Reshaping a minibinder against a MarR family protein

The binder in this study covered a broad, mostly helical surface of a MarR family protein from Alkalibacterium. That surface took in the target's first helix, a middle region rich in aromatic side chains, and the helices toward its C-terminus.

Target sequence: MDRTNLLLNGHYLRKLHDKYIQVVCEKFDMPKIEIDILLFLHYNPTLDTAKDMVKYRFFSKSHISKALDHLQENGYVSTQREENDRRKAHLTIRSEAHPIIEEAINRQEMLKKKLSENFTDYEKKLINELIDKFMLNVQKALEESEESEMK

Starting binder, 66 residues: MSDEKLSSEKKIELFQAIIDKAEKEEKENGGEGLSTKEVIALGAILLSASDSQNLMHFLLTKFGEQ

In silico complex, binder last:
Amino acid sequence: MDRTNLLLNGHYLRKLHDKYIQVVCEKFDMPKIEIDILLFLHYNPTLDTAKDMVKYRFFSKSHISKALDHLQENGYVSTQREENDRRKAHLTIRSEAHPIIEEAINRQEMLKKKLSENFTDYEKKLINELIDKFMLNVQKALEESEESEMK
Amino acid sequence: MSDEKLSSEKKIELFQAIIDKAEKEEKENGGEGLSTKEVIALGAILLSASDSQNLMHFLLTKFGEQ
Repeated sequence: MDRTNLLLNGHYLRKLHDKYIQVVCEKFDMPKIEIDILLFLHYNPTLDTAKDMVKYRFFSKSHISKALDHLQENGYVSTQREENDRRKAHLTIRSEAHPIIEEAINRQEMLKKKLSENFTDYEKKLINELIDKFMLNVQKALEESEESEMK
Repeated sequence: MSDEKLSSEKKIELFQAIIDKAEKEEKENGGEGLSTKEVIALGAILLSASDSQNLMHFLLTKFGEQ
């Protein structure tokens, strides 16, 4: 795959994902950034601060604060500040957000089924095994790099 | 279950580390090789086939931020 096709295919996949999530945005009258925040917290329960969201550059820093305020105002997310650092707030999904998250998960599952509809069960299993092996090699390489830097 | 499986949260952490190294090299080496956006696009194309909805969501939303 040449580099022009790489960016074009990435763009098509992103637009397709946006289209599937837009159904959730319309159903619940919410902007996409709020749905994305809820999905992030749902999938990553140990990454539960605004700082974690900024660190992973999952969302624009300028829009995260406004989206979190709106989610809190509507009762979808609660915050608990640490006694020793009031600027560090841990975010918890409230049960009122569950229908939104369930619909978003369903839409993502529909997309995933569409993208893999002609894959055999063997091919799906193989892809996941290869991804797991690749990610384990990434972990090992990063650990070896850190050891070399300490020397 | 294999001891070799990683949680989806760990996969995101590791792929973010790849992205961070690509950004550093892009700044230091003048863009020889894949750009940061191309690294994310490659991840999105290859890893969206995984079972992980978290990984698909992460990579596709990350790509749109670039």

The binder's first helix lay against the target's M135, V138 and Y56, its second against target L6, L7 and I131, and its third ran from target Y43 and Q108 toward H11 and R14. A script chose changes to the binder, and each candidate was built from and compared with the best design so far. All structures and binding effects here are computed predictions, not laboratory measurements.

The first candidate, F63W, ranked about level with the starting design. In the binder's third helix, F63 rested against the target's L7, G10 and H11. Tryptophan kept those contacts and reached target R14, while the binder's D51 lost a hydrogen bond to target N128. The larger ring seemed to fit without offering a net advantage, and it was not kept.

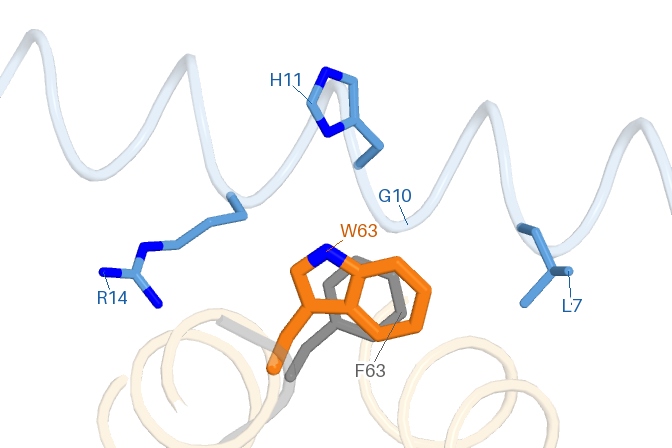
F63W beside the target's L7, G10, H11 and R14, with the old side chain in gray, the new one in orange and target residues in blue. Throughout, dashed lines are the polar contacts of just the one model drawn; a bond that most other predictions lack is treated as absent in the text.

With F58Y, also in the third helix, the modelled interface improved. The binder's phenylalanine had touched the target's Y56 and F58, whereas tyrosine touched only Y56. Tyrosine retains the aromatic ring and adds a hydroxyl that may suit a partly polar setting, but no new hydrogen bond appeared here to explain the gain. This became the best design so far.

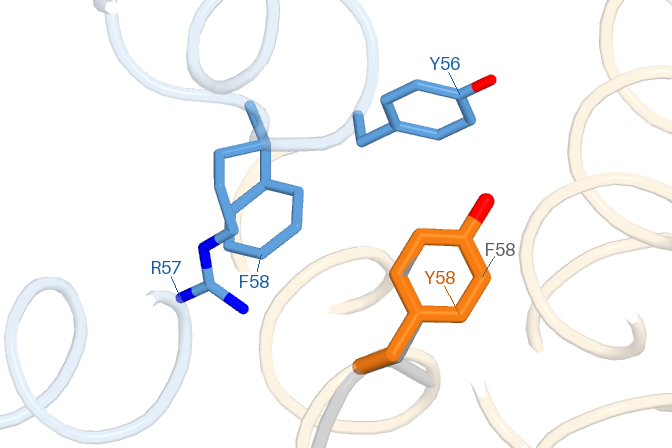
F58Y with the target's Y56, R57 and F58.

Combining E4I, L47T and F63W had a negative predicted effect. Position 4, in the binder's opening loop, only grazed target L136 either way. In the second helix, position 47 traded a side-chain contact with target I131 for a backbone hydrogen bond to target K112, and W63 again reached target R14. Since F63W alone had been neutral earlier, suspicion fell on the other changes, which could not be separated.

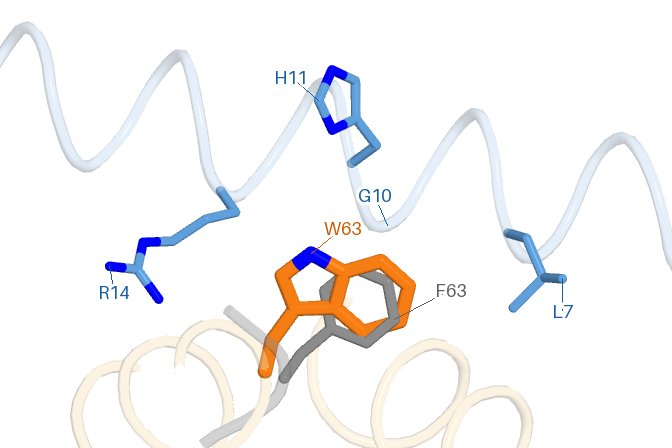
F63W near the target's L7, G10, H11 and R14.

S35M scored far below the best design so far. The serine, in the loop before the binder's second helix, only brushed target R3, and methionine found no lasting partner. Nearby, the binder's G33 lost its backbone hydrogen bond to that arginine and L34 lost contact with it too. Serine often stabilizes the start of a helix, so its role may have been to hold this loop in shape.

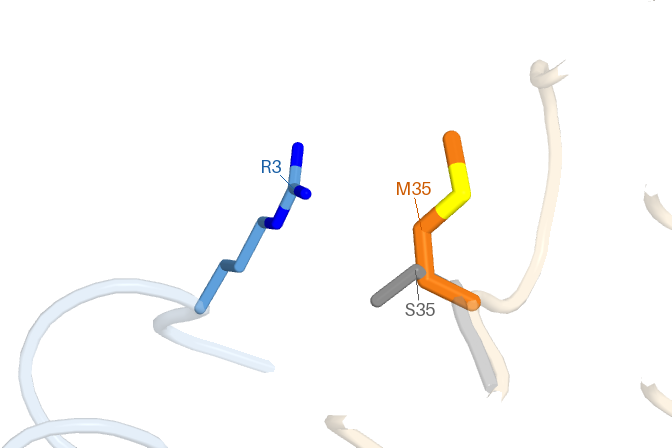
S35M and the target's R3.

K10L, in the first helix, ranked far worse. The lysine had made only a glancing contact with target Q139, yet with leucine the complex could not be modelled with confidence. Replacing a charge with a greasy group at an exposed position may have been unfavorable, though so faint a contact does not explain so large a drop.

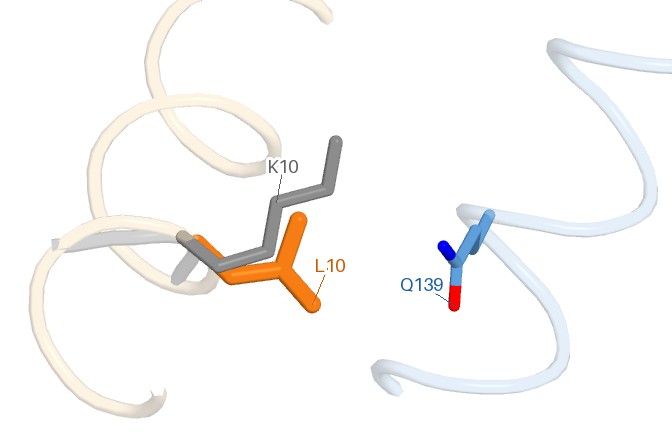
K10L next to the target's Q139.

The next candidate carried E38D, L60I and F63Y, and underperformed badly in silico. In the second helix, aspartate preserved the salt bridge from E38 to target R3 but lost its contacts with target L6 and L7. In the third, I60 stayed against target L13 and H17 and added R14, while Y63 gained a hydrogen bond to the backbone of target L7. The new contacts did not rescue the set, and this comparison could not assign the blame.

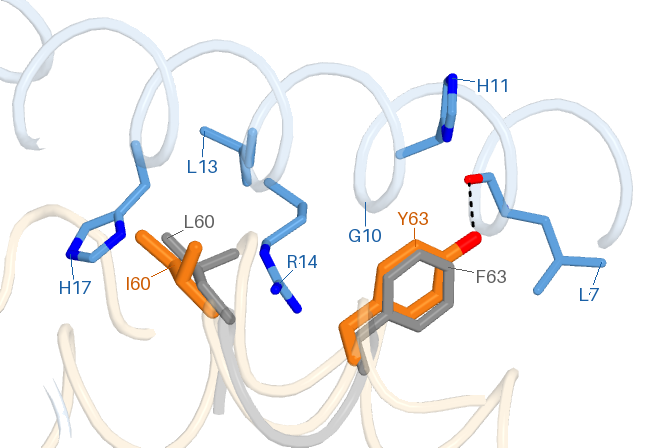
F63Y and L60I with the target's L7, G10, H11, L13, R14 and H17.

Under L14M, the modelled interface deteriorated sharply. Leucine and methionine both reached the target's M135 and Q139 from the first helix, so the local contacts offered little explanation. Farther away, the binder's L34 lost touch with target R3 and its I45 with target M1. Branched leucine may seat the helix more firmly than the longer, more flexible methionine.

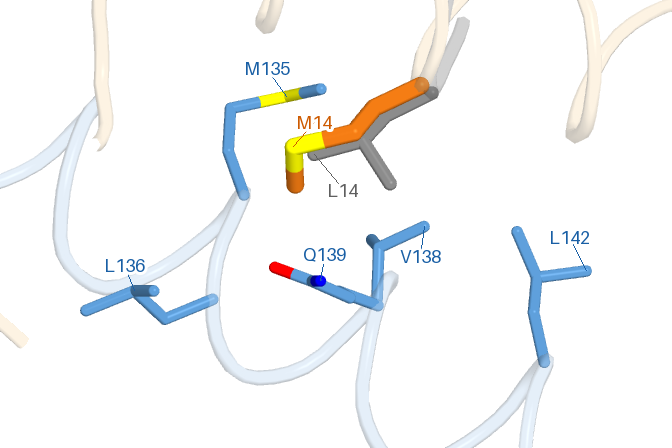
L14M among the target's M135, L136, V138, Q139 and L142.

L46R had a strongly negative predicted effect. This second-helix leucine had been at the edge of contact with target I131, and the arginine variant gave no reliable binding arrangement. A long, charged side chain might disrupt a hydrophobic neighborhood or the binder's own fold, but there was no trustworthy structure in which to check.

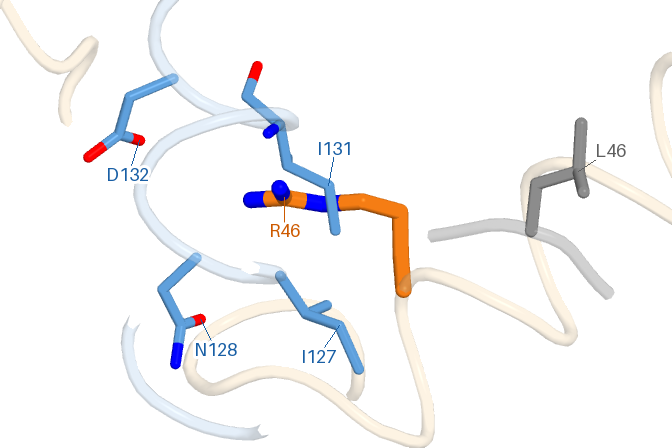
L46R laid onto the earlier design's pose, near the target's I127, N128, I131 and D132.

S50A, in the loop between the second and third helices, ranked worse. The backbone hydrogen bond to target K112 survived, as it needs no particular side chain, but the serine's contact with target I131 disappeared. The binder's Q53 also lost a hydrogen bond to the backbone of target I105. Although binder D20 and E23 gained salt bridges to target R57, the loop appeared to be better served by serine.

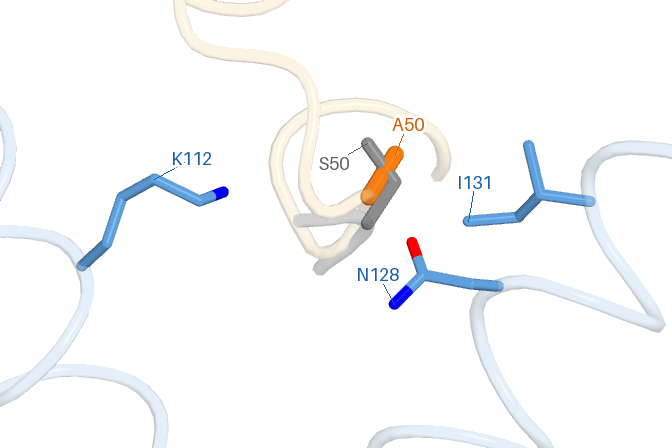
S50A with the target's K112, N128 and I131.

E38D on its own scored below the best design so far. Aspartate again held the salt bridge to target R3 while losing target L6 and L7. Glutamate is one methylene longer, which probably let it lie along those leucines while pairing its charge. The decline was smaller than when L60I and F63Y came with it, suggesting that one or both had added a cost.

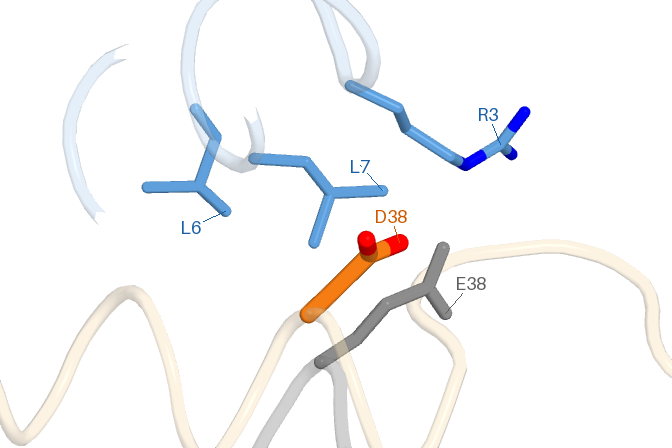
E38D beside the target's R3, L6 and L7.

For L47A, the predicted effect was positive. The leucine's contact with target I131 gave way to a backbone hydrogen bond to target K112. Along the first helix, the binder's K10, L14 and F15 gained contacts with target Q139, V138 and M135, respectively. Removing bulk may have let the binder settle differently. Threonine had made the same hydrogen bond in a candidate that ranked worse, so the bond was no guarantee of a gain. L47A joined F58Y in the best design so far.

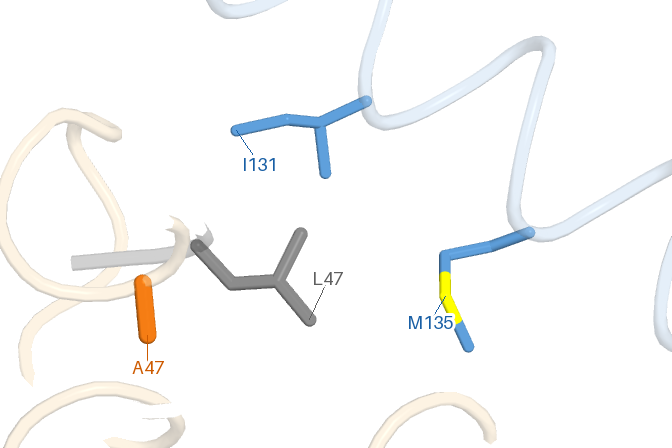
L47A near the target's I131 and M135.

Together, E9D, E13R and L14E in the first helix underperformed in silico. The shorter D9 kept a hydrogen bond to target T46 but lost the one to its backbone, while R13, replacing a largely unengaged glutamate, also bonded to T46. Position 14 retained target M135 but lost V138 and Q139. A carboxylate is a poor match for that mostly hydrophobic patch, making L14E a plausible, though untested, cause.

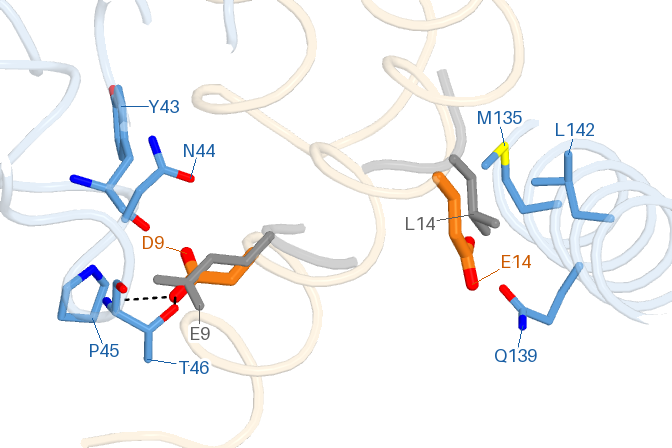
E9D and L14E with target residues including N44, T46, M135 and Q139.

The combination of K10R, L60E and T61S ranked far worse. The binder's R10 added a hydrogen bond to target Q139, and S61 lost the threonine's backbone bond to target R14. E60 formed salt bridges with target R14 and K32 and a hydrogen bond with H17, but it gave up target L13 and sat near the like charge of target D18. Lost hydrophobic contact and repulsion may have outweighed the new polar bonds, although no change was tested alone.

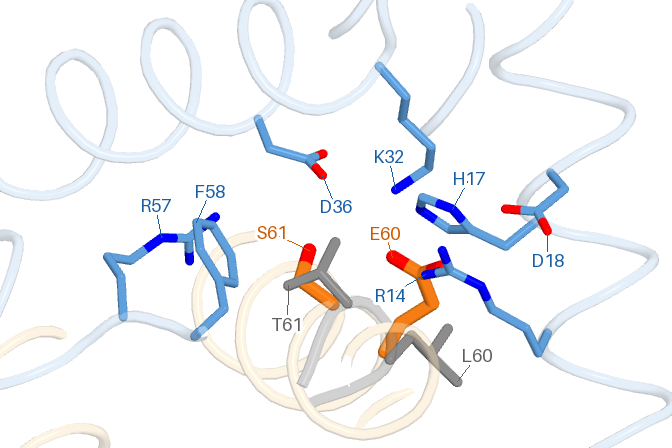
L60E and T61S with target residues including R14, H17, D18, K32 and F58.

N54W made the modelled interface deteriorate. This third-helix asparagine had touched target Y43 and hydrogen-bonded to target N44. Tryptophan spread across the target's L39, F40, Y43 and F58, but the hydrogen bond went. The binder's E9 also lost contacts with target T46, and its Q53 with target Y43. The large ring may have displaced its neighbors, costing more than the added hydrophobic surface returned.

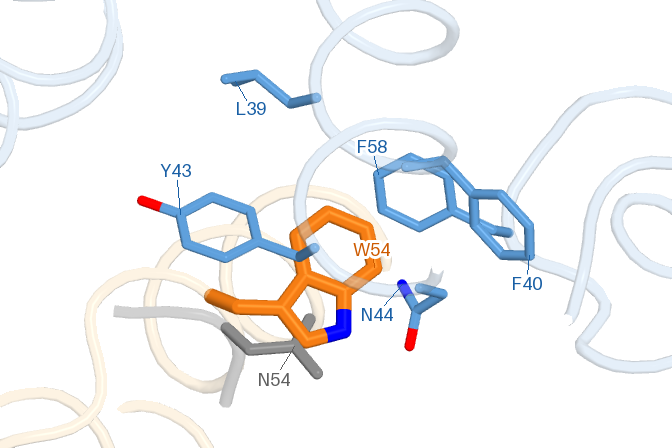
N54W among the target's L39, F40, Y43, N44 and F58.

A candidate with L14M, I19V and E38F scored far below the best design so far. M14 lost the leucine's contact with target V138, and position 19 had no persistent target partner either way. F38 touched target R3 and L6 but could not form the salt bridge, and it lost target L7. L14M had already fared very poorly alone, so the cost of the other changes remained uncertain.

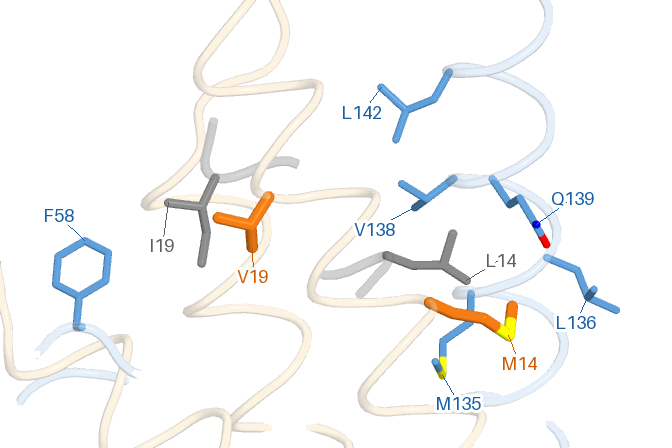
L14M and I19V with the target's F58, M135, L136, V138, Q139 and L142.

G31K left the ranking essentially unchanged. The glycine, in the loop after the first helix, had no regular contact with the target, and lysine only skimmed target R3. The position seemed to tolerate a long, charged side chain without benefiting from it, and the best design so far stayed as it was.

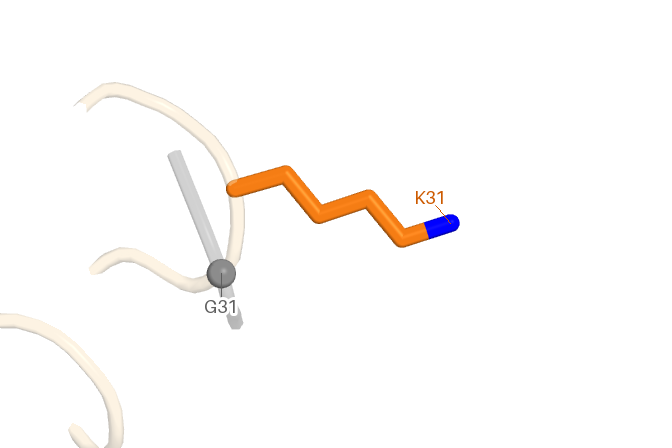
G31K, with the old binder laid onto the new pose and no target residue close enough to be drawn.

G31K combined with Q53L and K62V outperformed the best design so far in silico. K31 stayed clear of the target. In the third helix, Q53 had hydrogen-bonded to target Y43, Q108, E109 and the backbone of I105. Leucine gave up those bonds and nestled against target Y43, Q108, E109 and K112, whose ring and side-chain carbons can offer a nonpolar surface.

Meanwhile, V62 touched target R57, which the lysine had only grazed, and the binder's D20 and E23 gained salt bridges to that arginine. Removing a nearby positive charge may have helped them form. With G31K neutral alone, Q53L, K62V or both probably supplied the gain, and all three changes were carried forward.

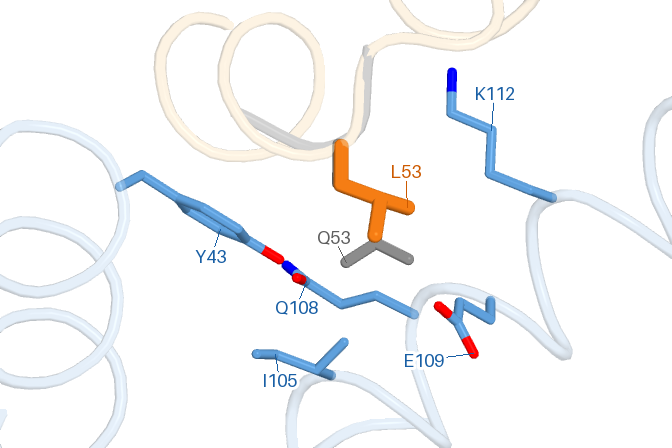
Q53L with the target's Y43, I105, Q108, E109 and K112.

A44M, in the second helix, ranked worse. Alanine had no sustained target contact, whereas methionine reached target G10 and L13. However, the binder's I45 lost target N9, its S48 lost target L13, and its S52 lost a backbone hydrogen bond to target K112. The added bulk may have pushed the helix away from contacts it already had.

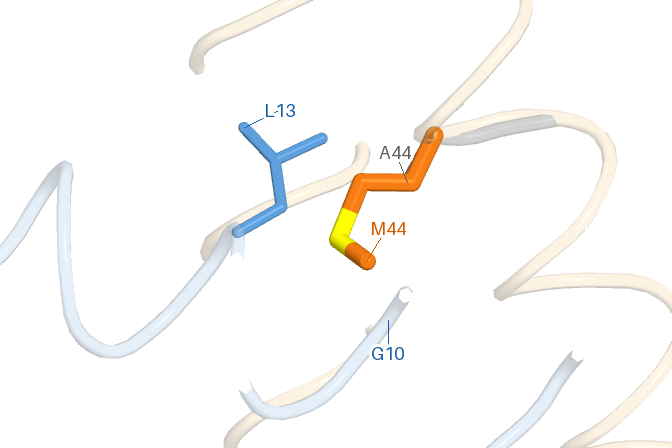
A44M against the target's G10 and L13.

With E9A, A44Y and L46S, the predicted effect was strongly negative, and no dependable model of the complex emerged. E9 had touched target N44 and P45 and hydrogen-bonded to the backbone of target T46, a bond alanine's side chain cannot make. Tyrosine added bulk where methionine had fared poorly, and serine replaced the leucine near target I131. Any of these could have contributed.

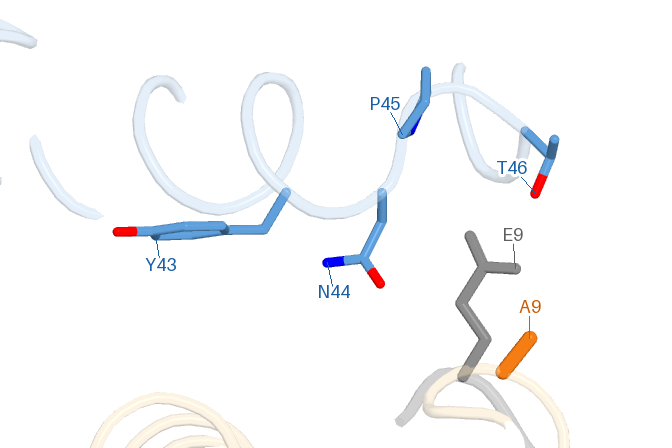
E9A near the target's Y43, N44, P45 and T46.

The best design overall carried G31K, L47A, Q53L, F58Y and K62V. It ranked far better than the start, and its interface was predicted with confidence. In this model, the binder's Y58 also hydrogen-bonded to the backbone of target Y56, a possible reason for its earlier advantage.

Final binder: MSDEKLSSEKKIELFQAIIDKAEKEEKENGKEGLSTKEVIALGAILASASDSLNLMHYLLTVFGEQ

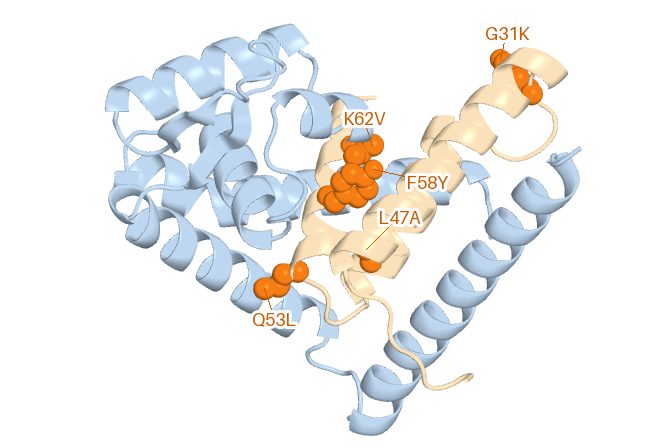
The whole final complex, with the target in pale blue, the binder in pale orange and the side chains that differ from the start as orange spheres.

For this target, the predictions favored leucine at binder position 14 against target M135 and V138, glutamate at 38 spanning target R3 and L7, asparagine at 54 bonding to target N44, and tyrosine at 58 beside target Y56. They favored alanine at binder positions 44 and 47, near a stretch whose backbone engaged target K112. With less certainty, because the changes came in groups, they favored binder E9 by target T46, leucine at 53 by target Y43, leucine at 60 by target L13, and an uncharged residue at 62, leaving target R57 to the binder's D20 and E23. Either phenylalanine or tryptophan suited position 63, over target G10 and H11.

The predictions argued against shortening the binder's E38, adding bulk at 44 or 54, and casually replacing K10, S35, L46 or S50, which mattered more than their modest contacts suggested. Extra contacts from a single side chain were a poor guide, so each change was best judged by how the whole modelled interface responded.